# Side-chain swaps in a minibinder against Cmr5

The target, the CRISPR type III-B/RAMP module-associated protein Cmr5 from Thermomicrobium, presented a largely helical site where aromatic rings and small alanines lay among glutamates, glutamines and arginines. A binder had to cover nonpolar surface while accommodating polar groups that are costly to strip of water.

Target sequence: MSQSQTRAQSHQRTLEQRRAAAAWQCVEAVRKTPYADEYGQLAREAASLVQMHGLGQTLAFLKAKAKEKENEHQHLARDLSRWVSRQLLGEARDDLREWIVNQATVAEYRRATLEALAFLTWLKRFAEAELVKE

Starting 75-residue minibinder: SEEEAEQLKLAKAIVKYNAKGNFKKTLALIKKARKFYGLSEDEFIALVEIVNISLDETEEELLQKIMEFFAAVAQ

A model of the two together, with the target as the first chain:
Amino acid sequence: MSQSQTRAQSHQRTLEQRRAAAAWQCVEAVRKTPYADEYGQLAREAASLVQMHGLGQTLAFLKAKAKEKENEHQHLARDLSRWVSRQLLGEARDDLREWIVNQATVAEYRRATLEALAFLTWLKRFAEAELVKE
Amino acid sequence: SEEEAEQLKLAKAIVKYNAKGNFKKTLALIKKARKFYGLSEDEFIALVEIVNISLDETEEELLQKIMEFFAAVAQ
């Protein structure tokens, strides 16, 4: 009981630490850009977009809004894609849309969506604290 | 014991602002702890996680977890 319980709790906290660390690093990196404030505002909405429309539609929306420019939409799409692909595929990809359309099973897509939501929750919290001025 | 009193004061402040849902102030206090105790990024993130995954925990239980964390890093 105690050893199994400890391993399970340690594993959950380790993954949660990885989610938080990734989100923290994304916020630190975007702080150096001219669109840090816009990224912070977008990060407040991103989890809701995924909850309401799904991961694939959210990524497509972000890429459409980016219009092939390096801005807050492109940066968030990349940050989200890289985290989720790292967790599910073992390698970071800048654009997860091809995998979603051509390779993901229903179960894999659901796992990707849940992982995206978990990451975006941390991203929102850090972005609100660090990128939005008061 | 002065160090212990300072640890307790900081931990209580973290619990207070966390309970109010003020993550900005809560994170500012955690960053103060990072600077004061020289926390690595891993240790800093671990503390943030402890505070932000307090499901069904009372303020007293969270306070105890923070104090245990501070004791472990203070050496």

None of these binders was made or assayed; all structures and outcomes are predictions.

## Variant 1: K24->I

The binder was altered by K24->I, and its predicted grip on the target loosened. In binder helix 2, both lysine and isoleucine rested against target A129, so the contacts did not explain the loss. Lysine's charge may have suited the acidic target residues nearby.

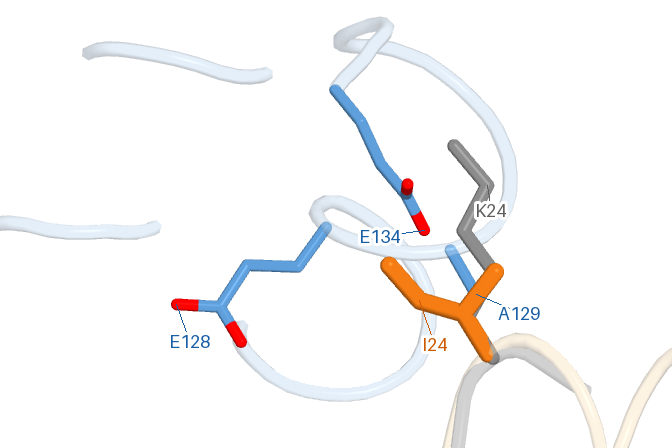
K24->I near target E128, A129 and E134, with the old side chain gray, the new one orange and target residues blue. Only one of the repeated predictions is pictured each time, with dashes for its possible hydrogen bonds; some don't hold up in repeat predictions, and the text doesn't count them.

## Variant 2: K24->I/L27->H

K24->I/L27->H was predicted to strongly disfavor complex formation. Binder L27, in helix 2, had lain against target F126 and E130, but the variant could not be placed reliably. Since K24->I alone cost less, polar histidine was probably a poor substitute for leucine beside the phenyl ring.

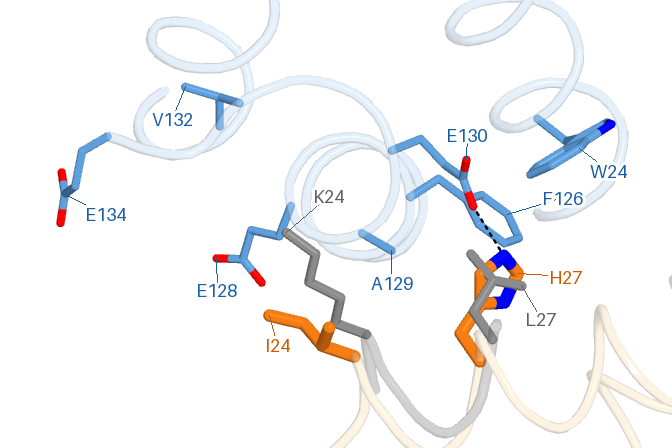
K24->I/L27->H with target W24, F126, A129 and E130.

## Variant 3: F44->S

The binder with F44->S was a far weaker predicted hit than the best design so far, still the starting sequence. Binder F44, in helix 3, had met target W24; with serine, no dependable binding arrangement emerged. A small hydroxyl side chain presumably could not cover the broad indole.

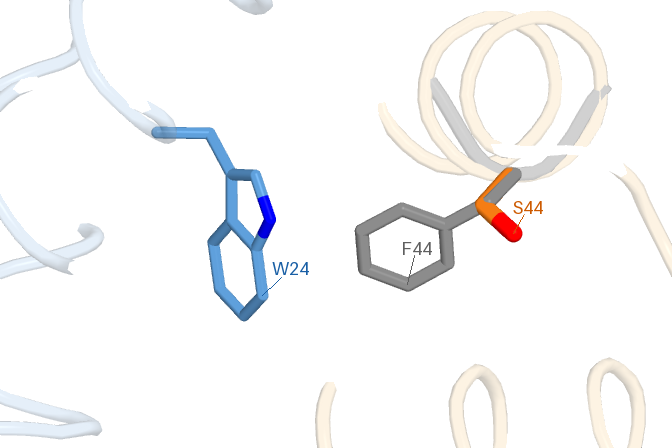
F44->S beside target W24, with the variant laid onto the earlier design's pose.

## Variant 4: I45->F/A46->E

Predicted binding with I45->F/A46->E held about level. In helix 3, phenylalanine covered target Q17, A20, A21 and W24 as isoleucine had, and position 46 still only grazed Q17. Binder E49 gained target T14, but binder F23 left target A129, V48 left target F126, and E41 lost its hydrogen bond to target Q25. The swaps were not kept.

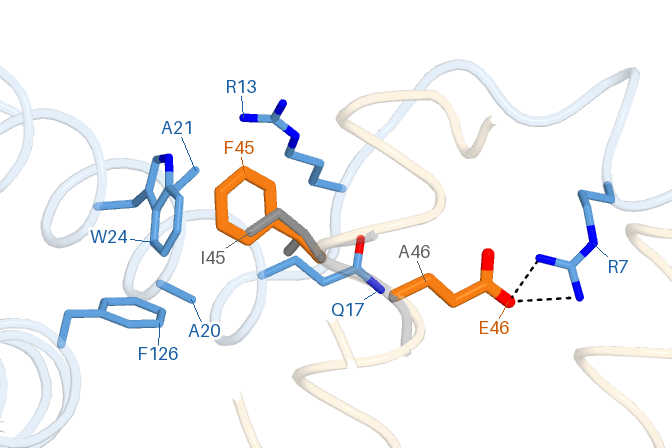
I45->F/A46->E with target Q17, A20, A21 and W24.

## Variant 5: K31->Y/I53->F

When K31->Y/I53->F was applied, contact with the target was expected to weaken sharply. Binder K31 in helix 2 had formed a salt bridge with target E130, and I53 in helix 3 had touched target E16. The variant had no trustworthy placement. Losing the charge pair was a plausible cause, though the added bulk at 53 could not be excluded.

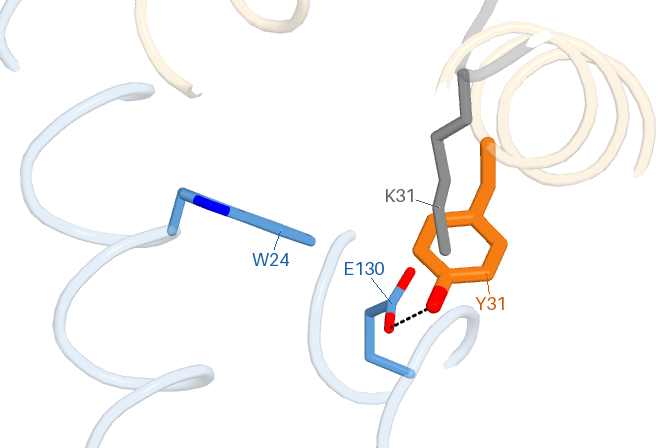
K31->Y with target W24 and E130.

## Variant 6: I45->F/Q64->S

The binder was altered by I45->F/Q64->S, leaving its modelled grip much as it was. Phenylalanine again kept isoleucine's partners, while position 64 in helix 4 made no lasting contact either way. Binder L27 reached target W24, but V48 lost target F126 and E41 lost its hydrogen bond to target Q25. The larger ring seemed to shuffle contacts without net benefit, and the starting design stayed.

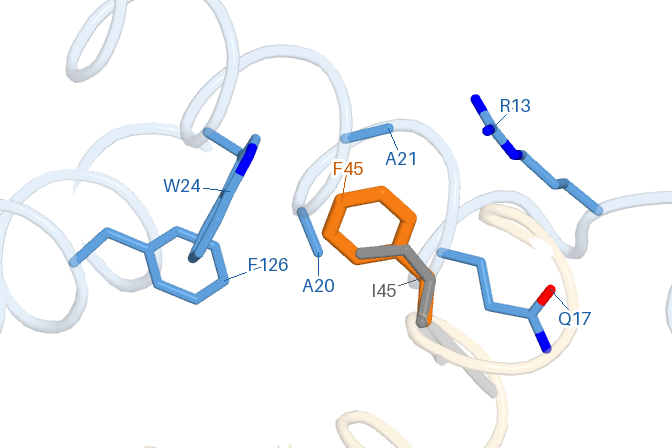
I45->F among target Q17, A20, A21 and W24.

## Variant 7: L27->F/F44->M

L27->F/F44->M was predicted to leave complex formation essentially unaffected. Binder F27 kept target F126 and E130 and added W24, which binder M44 also touched. Binder I45 lost target W24, V48 lost target F126, and E49 lost its hydrogen bond to target Q17. Methionine may have supplied nonpolar cover that serine could not, perhaps helped by the new ring at 27. Neither swap was retained.

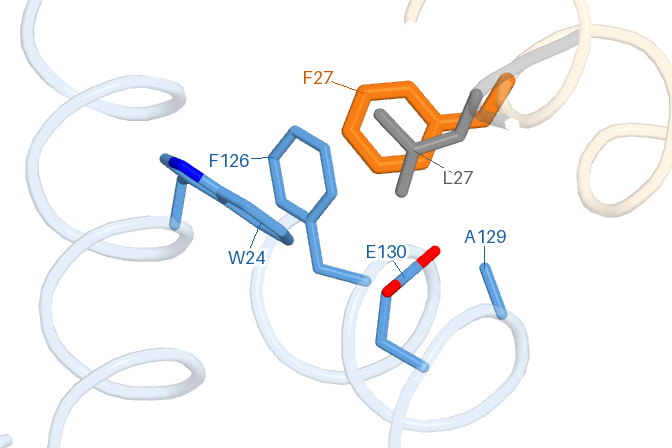
L27->F with target W24, F126 and E130.

## Variant 8: E41->L

The binder with E41->L was a stronger predicted hit than the best design so far. In helix 3, glutamate's hydrogen bond to target Q25 gave way to leucine packing against the same residue. Binder K24 gained a hydrogen bond to the target A129 backbone, K31 reached target W24, and D42 met target R13, although I45 lost target W24. Leucine was probably cheaper to bury than a carboxylate. The swap was carried forward.

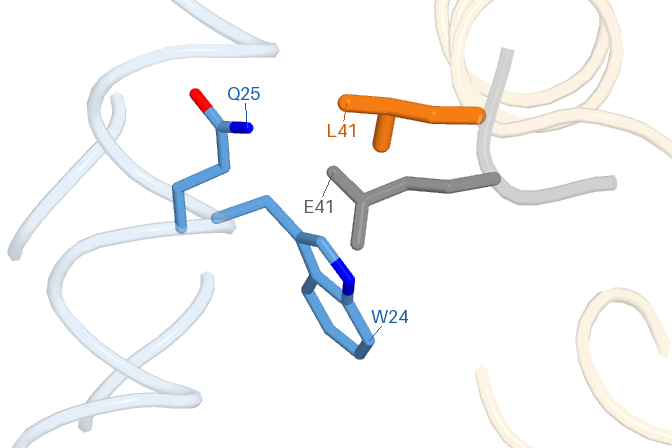
E41->L beside target W24 and Q25.

## Variant 9: K31->N/R34->M

Computed binding with K31->N/R34->M worsened greatly, and no reliable complex emerged. Binder K31 had leaned on target W24 and paired with E130, despite the like charge of target R31 nearby. Binder R34, also in helix 2, had only brushed target W24. Short, neutral asparagine could not preserve the salt bridge, which again suggested a need for lysine without isolating it.

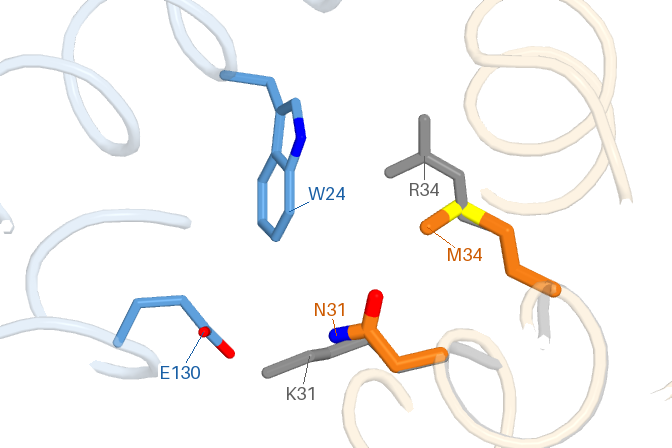
K31->N/R34->M near target W24 and E130, with the variant laid onto the earlier design's pose.

## Variant 10: K24->E/A46->F

When K24->E/A46->F was applied, the association was expected to weaken. Binder E24 still touched target A129 but lost lysine's hydrogen bond to its backbone. F46, like alanine, scarcely reached target Q17. Glutamate cannot replace lysine as a donor and may have been repelled by acidic target neighbors, although the phenylalanine could also have contributed.

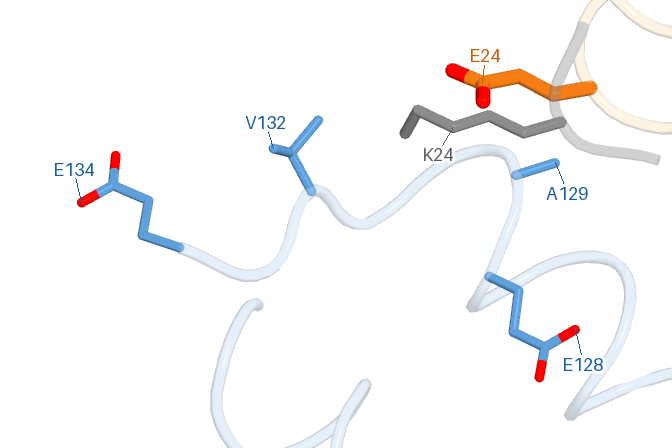
K24->E with target E128, A129 and E134.

## Variant 11: S40->D/E49->L

The binder was altered by S40->D/E49->L, and its predicted grip tightened. Binder E49 in helix 3 had touched and hydrogen-bonded to target Q17; leucine instead spread across target E16, Q17 and W122. In a binder loop, S40 had lacked a steady partner, whereas aspartate skimmed target R7. Added nonpolar cover, removal of a negative charge near target E16 and attraction to the arginine could each have helped. Both swaps were kept.

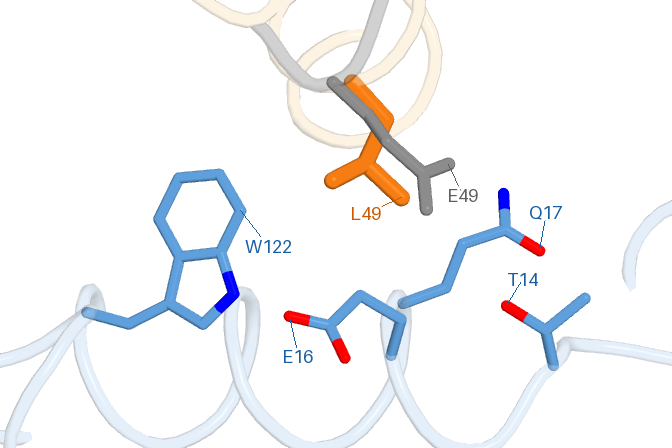
E49->L with target E16, Q17 and W122.

## Variant 12: D42->E/V48->A

D42->E/V48->A was predicted to disfavor complex formation severely. In helix 3, binder D42 had touched target S10 and formed a salt bridge with R13, while V48 had nestled against target W122 and F126. The binder shifted, and neither replacement held a steady contact. Alanine may have been too small for the aromatic patch, or glutamate too long for the salt bridge geometry.

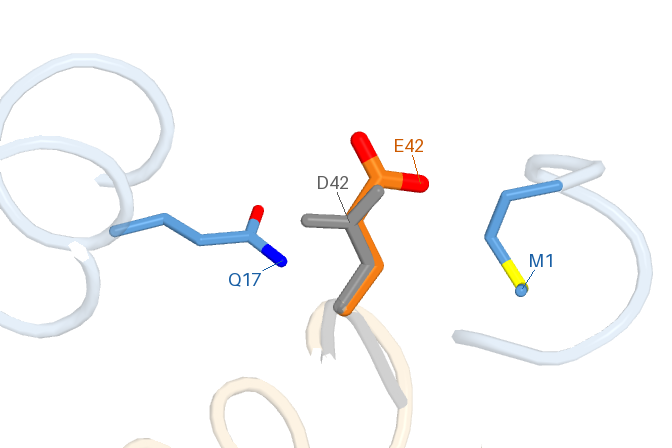
D42->E with target M1 and Q17, the old binder laid onto the new pose.

## Variant 13: A46->E/I53->D

The binder with A46->E/I53->D was a stronger computed hit than the best design so far. In helix 3, position 46 only grazed target Q17 before and after, and position 53 by now had no steady partner with either side chain. The contacts did not explain the gain. A46->E had also appeared in the neutral variant 4, but neither swap was tried alone. Both were carried forward.

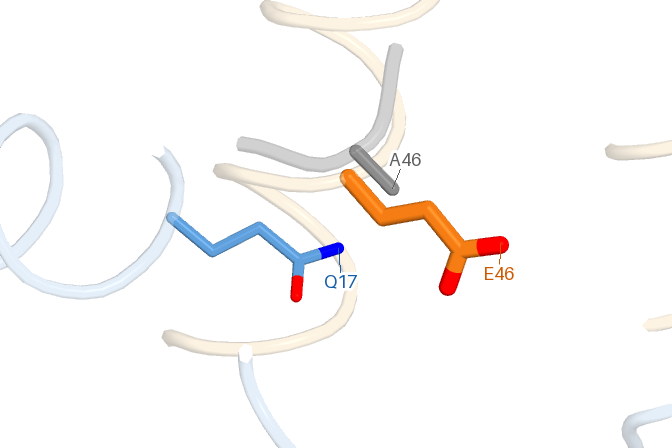
A46->E beside target Q17.

## Variant 14: L41->F/E57->L

Predicted binding with L41->F/E57->L worsened. Binder F41 kept leucine's contacts with target A21 and Q25 and added W24, while loop position 57 had no lasting target contact in either form. The ring may have fitted less comfortably despite its wider reach, or the loop leucine may have affected the binder itself.

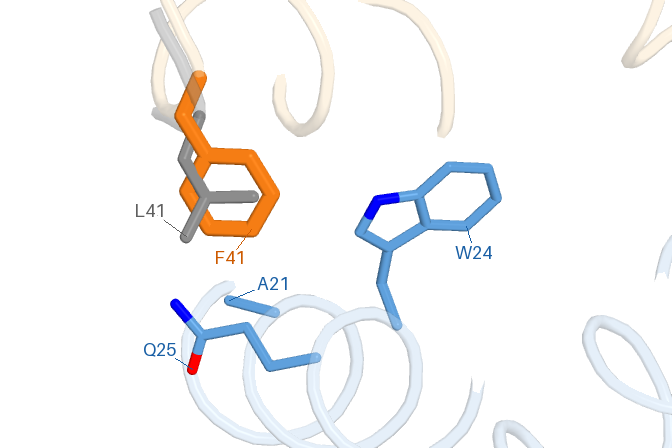
L41->F with target A21, W24 and Q25.

## Variant 15: Y37->M/L49->N

When Y37->M/L49->N was applied, contact with the target was expected to weaken. Binder Y37 in helix 2 had made a backbone hydrogen bond with target R7, whereas methionine found no steady partner. Binder N49 kept target Q17 and W122 but lost E16, and binder L41 lost target A21. Either the missing hydrogen bond or poorer nonpolar cover at 49 could have been responsible.

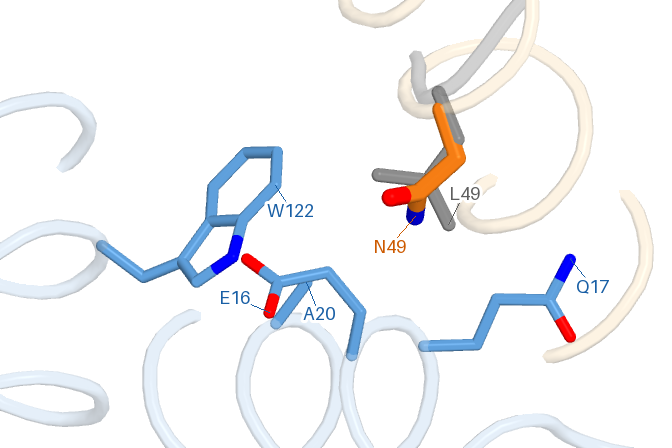
L49->N with target E16, Q17 and W122.

## Variant 16: I45->F/V73->L

The binder was altered by I45->F/V73->L, and its modelled grip loosened greatly. Binder F45 kept target A20 and A21 but traded Q17 for W24 and F126. Binder L41 lost target A21 and Q25, and V48 lost target F126. In helix 4, V73 had rested against target R7, which leucine hardly reached. Since I45->F had been tolerated earlier, the ring may have crowded an interface now containing L41 and L49, or V73->L may have done the damage.

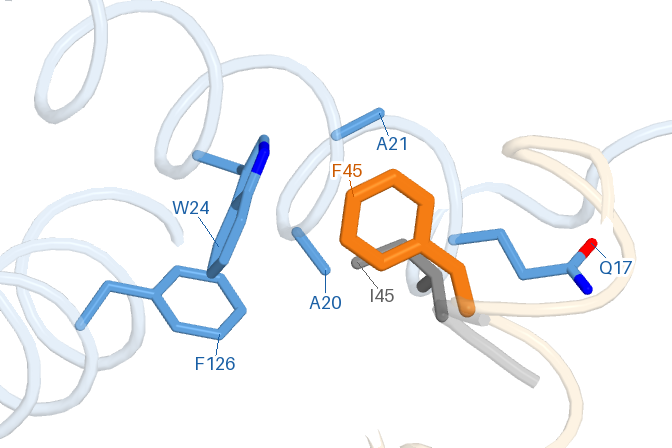
I45->F with target Q17, A20, A21, W24 and F126.

## The design with S40->D/E41->L/A46->E/E49->L/I53->D

Variant 13 was the best overall. Its predicted binding was far better than that of the starting design, and its interface was modelled with confidence.

Final sequence: SEEEAEQLKLAKAIVKYNAKGNFKKTLALIKKARKFYGLDLDEFIELVLIVNDSLDETEEELLQKIMEFFAAVAQ

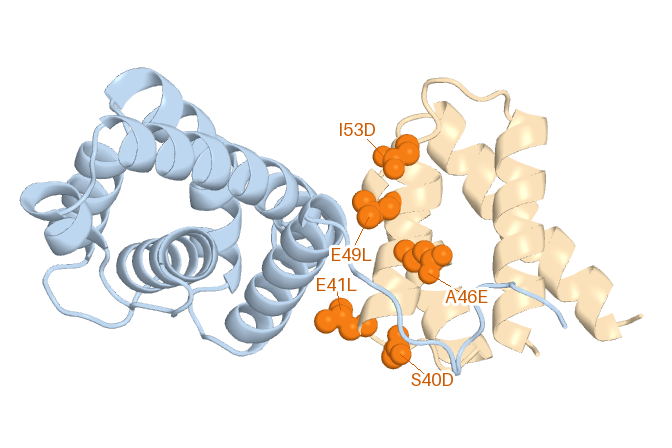
The whole final complex, with the target pale blue, the binder pale orange and side chains that differ from the start as orange spheres.

## What this target wants from a binder

The predictions favored a nonpolar face on binder helix 3: L41 against target A21 and Q25, F44 against W24, I45 over Q17, A20 and A21, V48 against W122 and F126, and L49 across E16, Q17 and W122. Leucine at 41 was the only gain traced to a single swap. Binder F23 and L27 extended this face from helix 2, around target F126.

Around that core, the favored design placed binder K24 at the target A129 backbone, K31 at target E130, D42 at target R13 and N52 at target R125. Binder Y37, E43 and V73 engaged target R7. Acidic residues at binder 40, 46 and 53 accompanied gains despite little direct contact.

The predictions argued against replacing binder K24 or making 44 small and polar. Paired swaps also cautioned, less conclusively, against removing K31, lengthening D42, shrinking V48, or putting polar residues at 27 or 49. Variants with phenylalanine at 27, 41 or 45 brought no predicted advantage, leaving medium aliphatic side chains the favored choice there.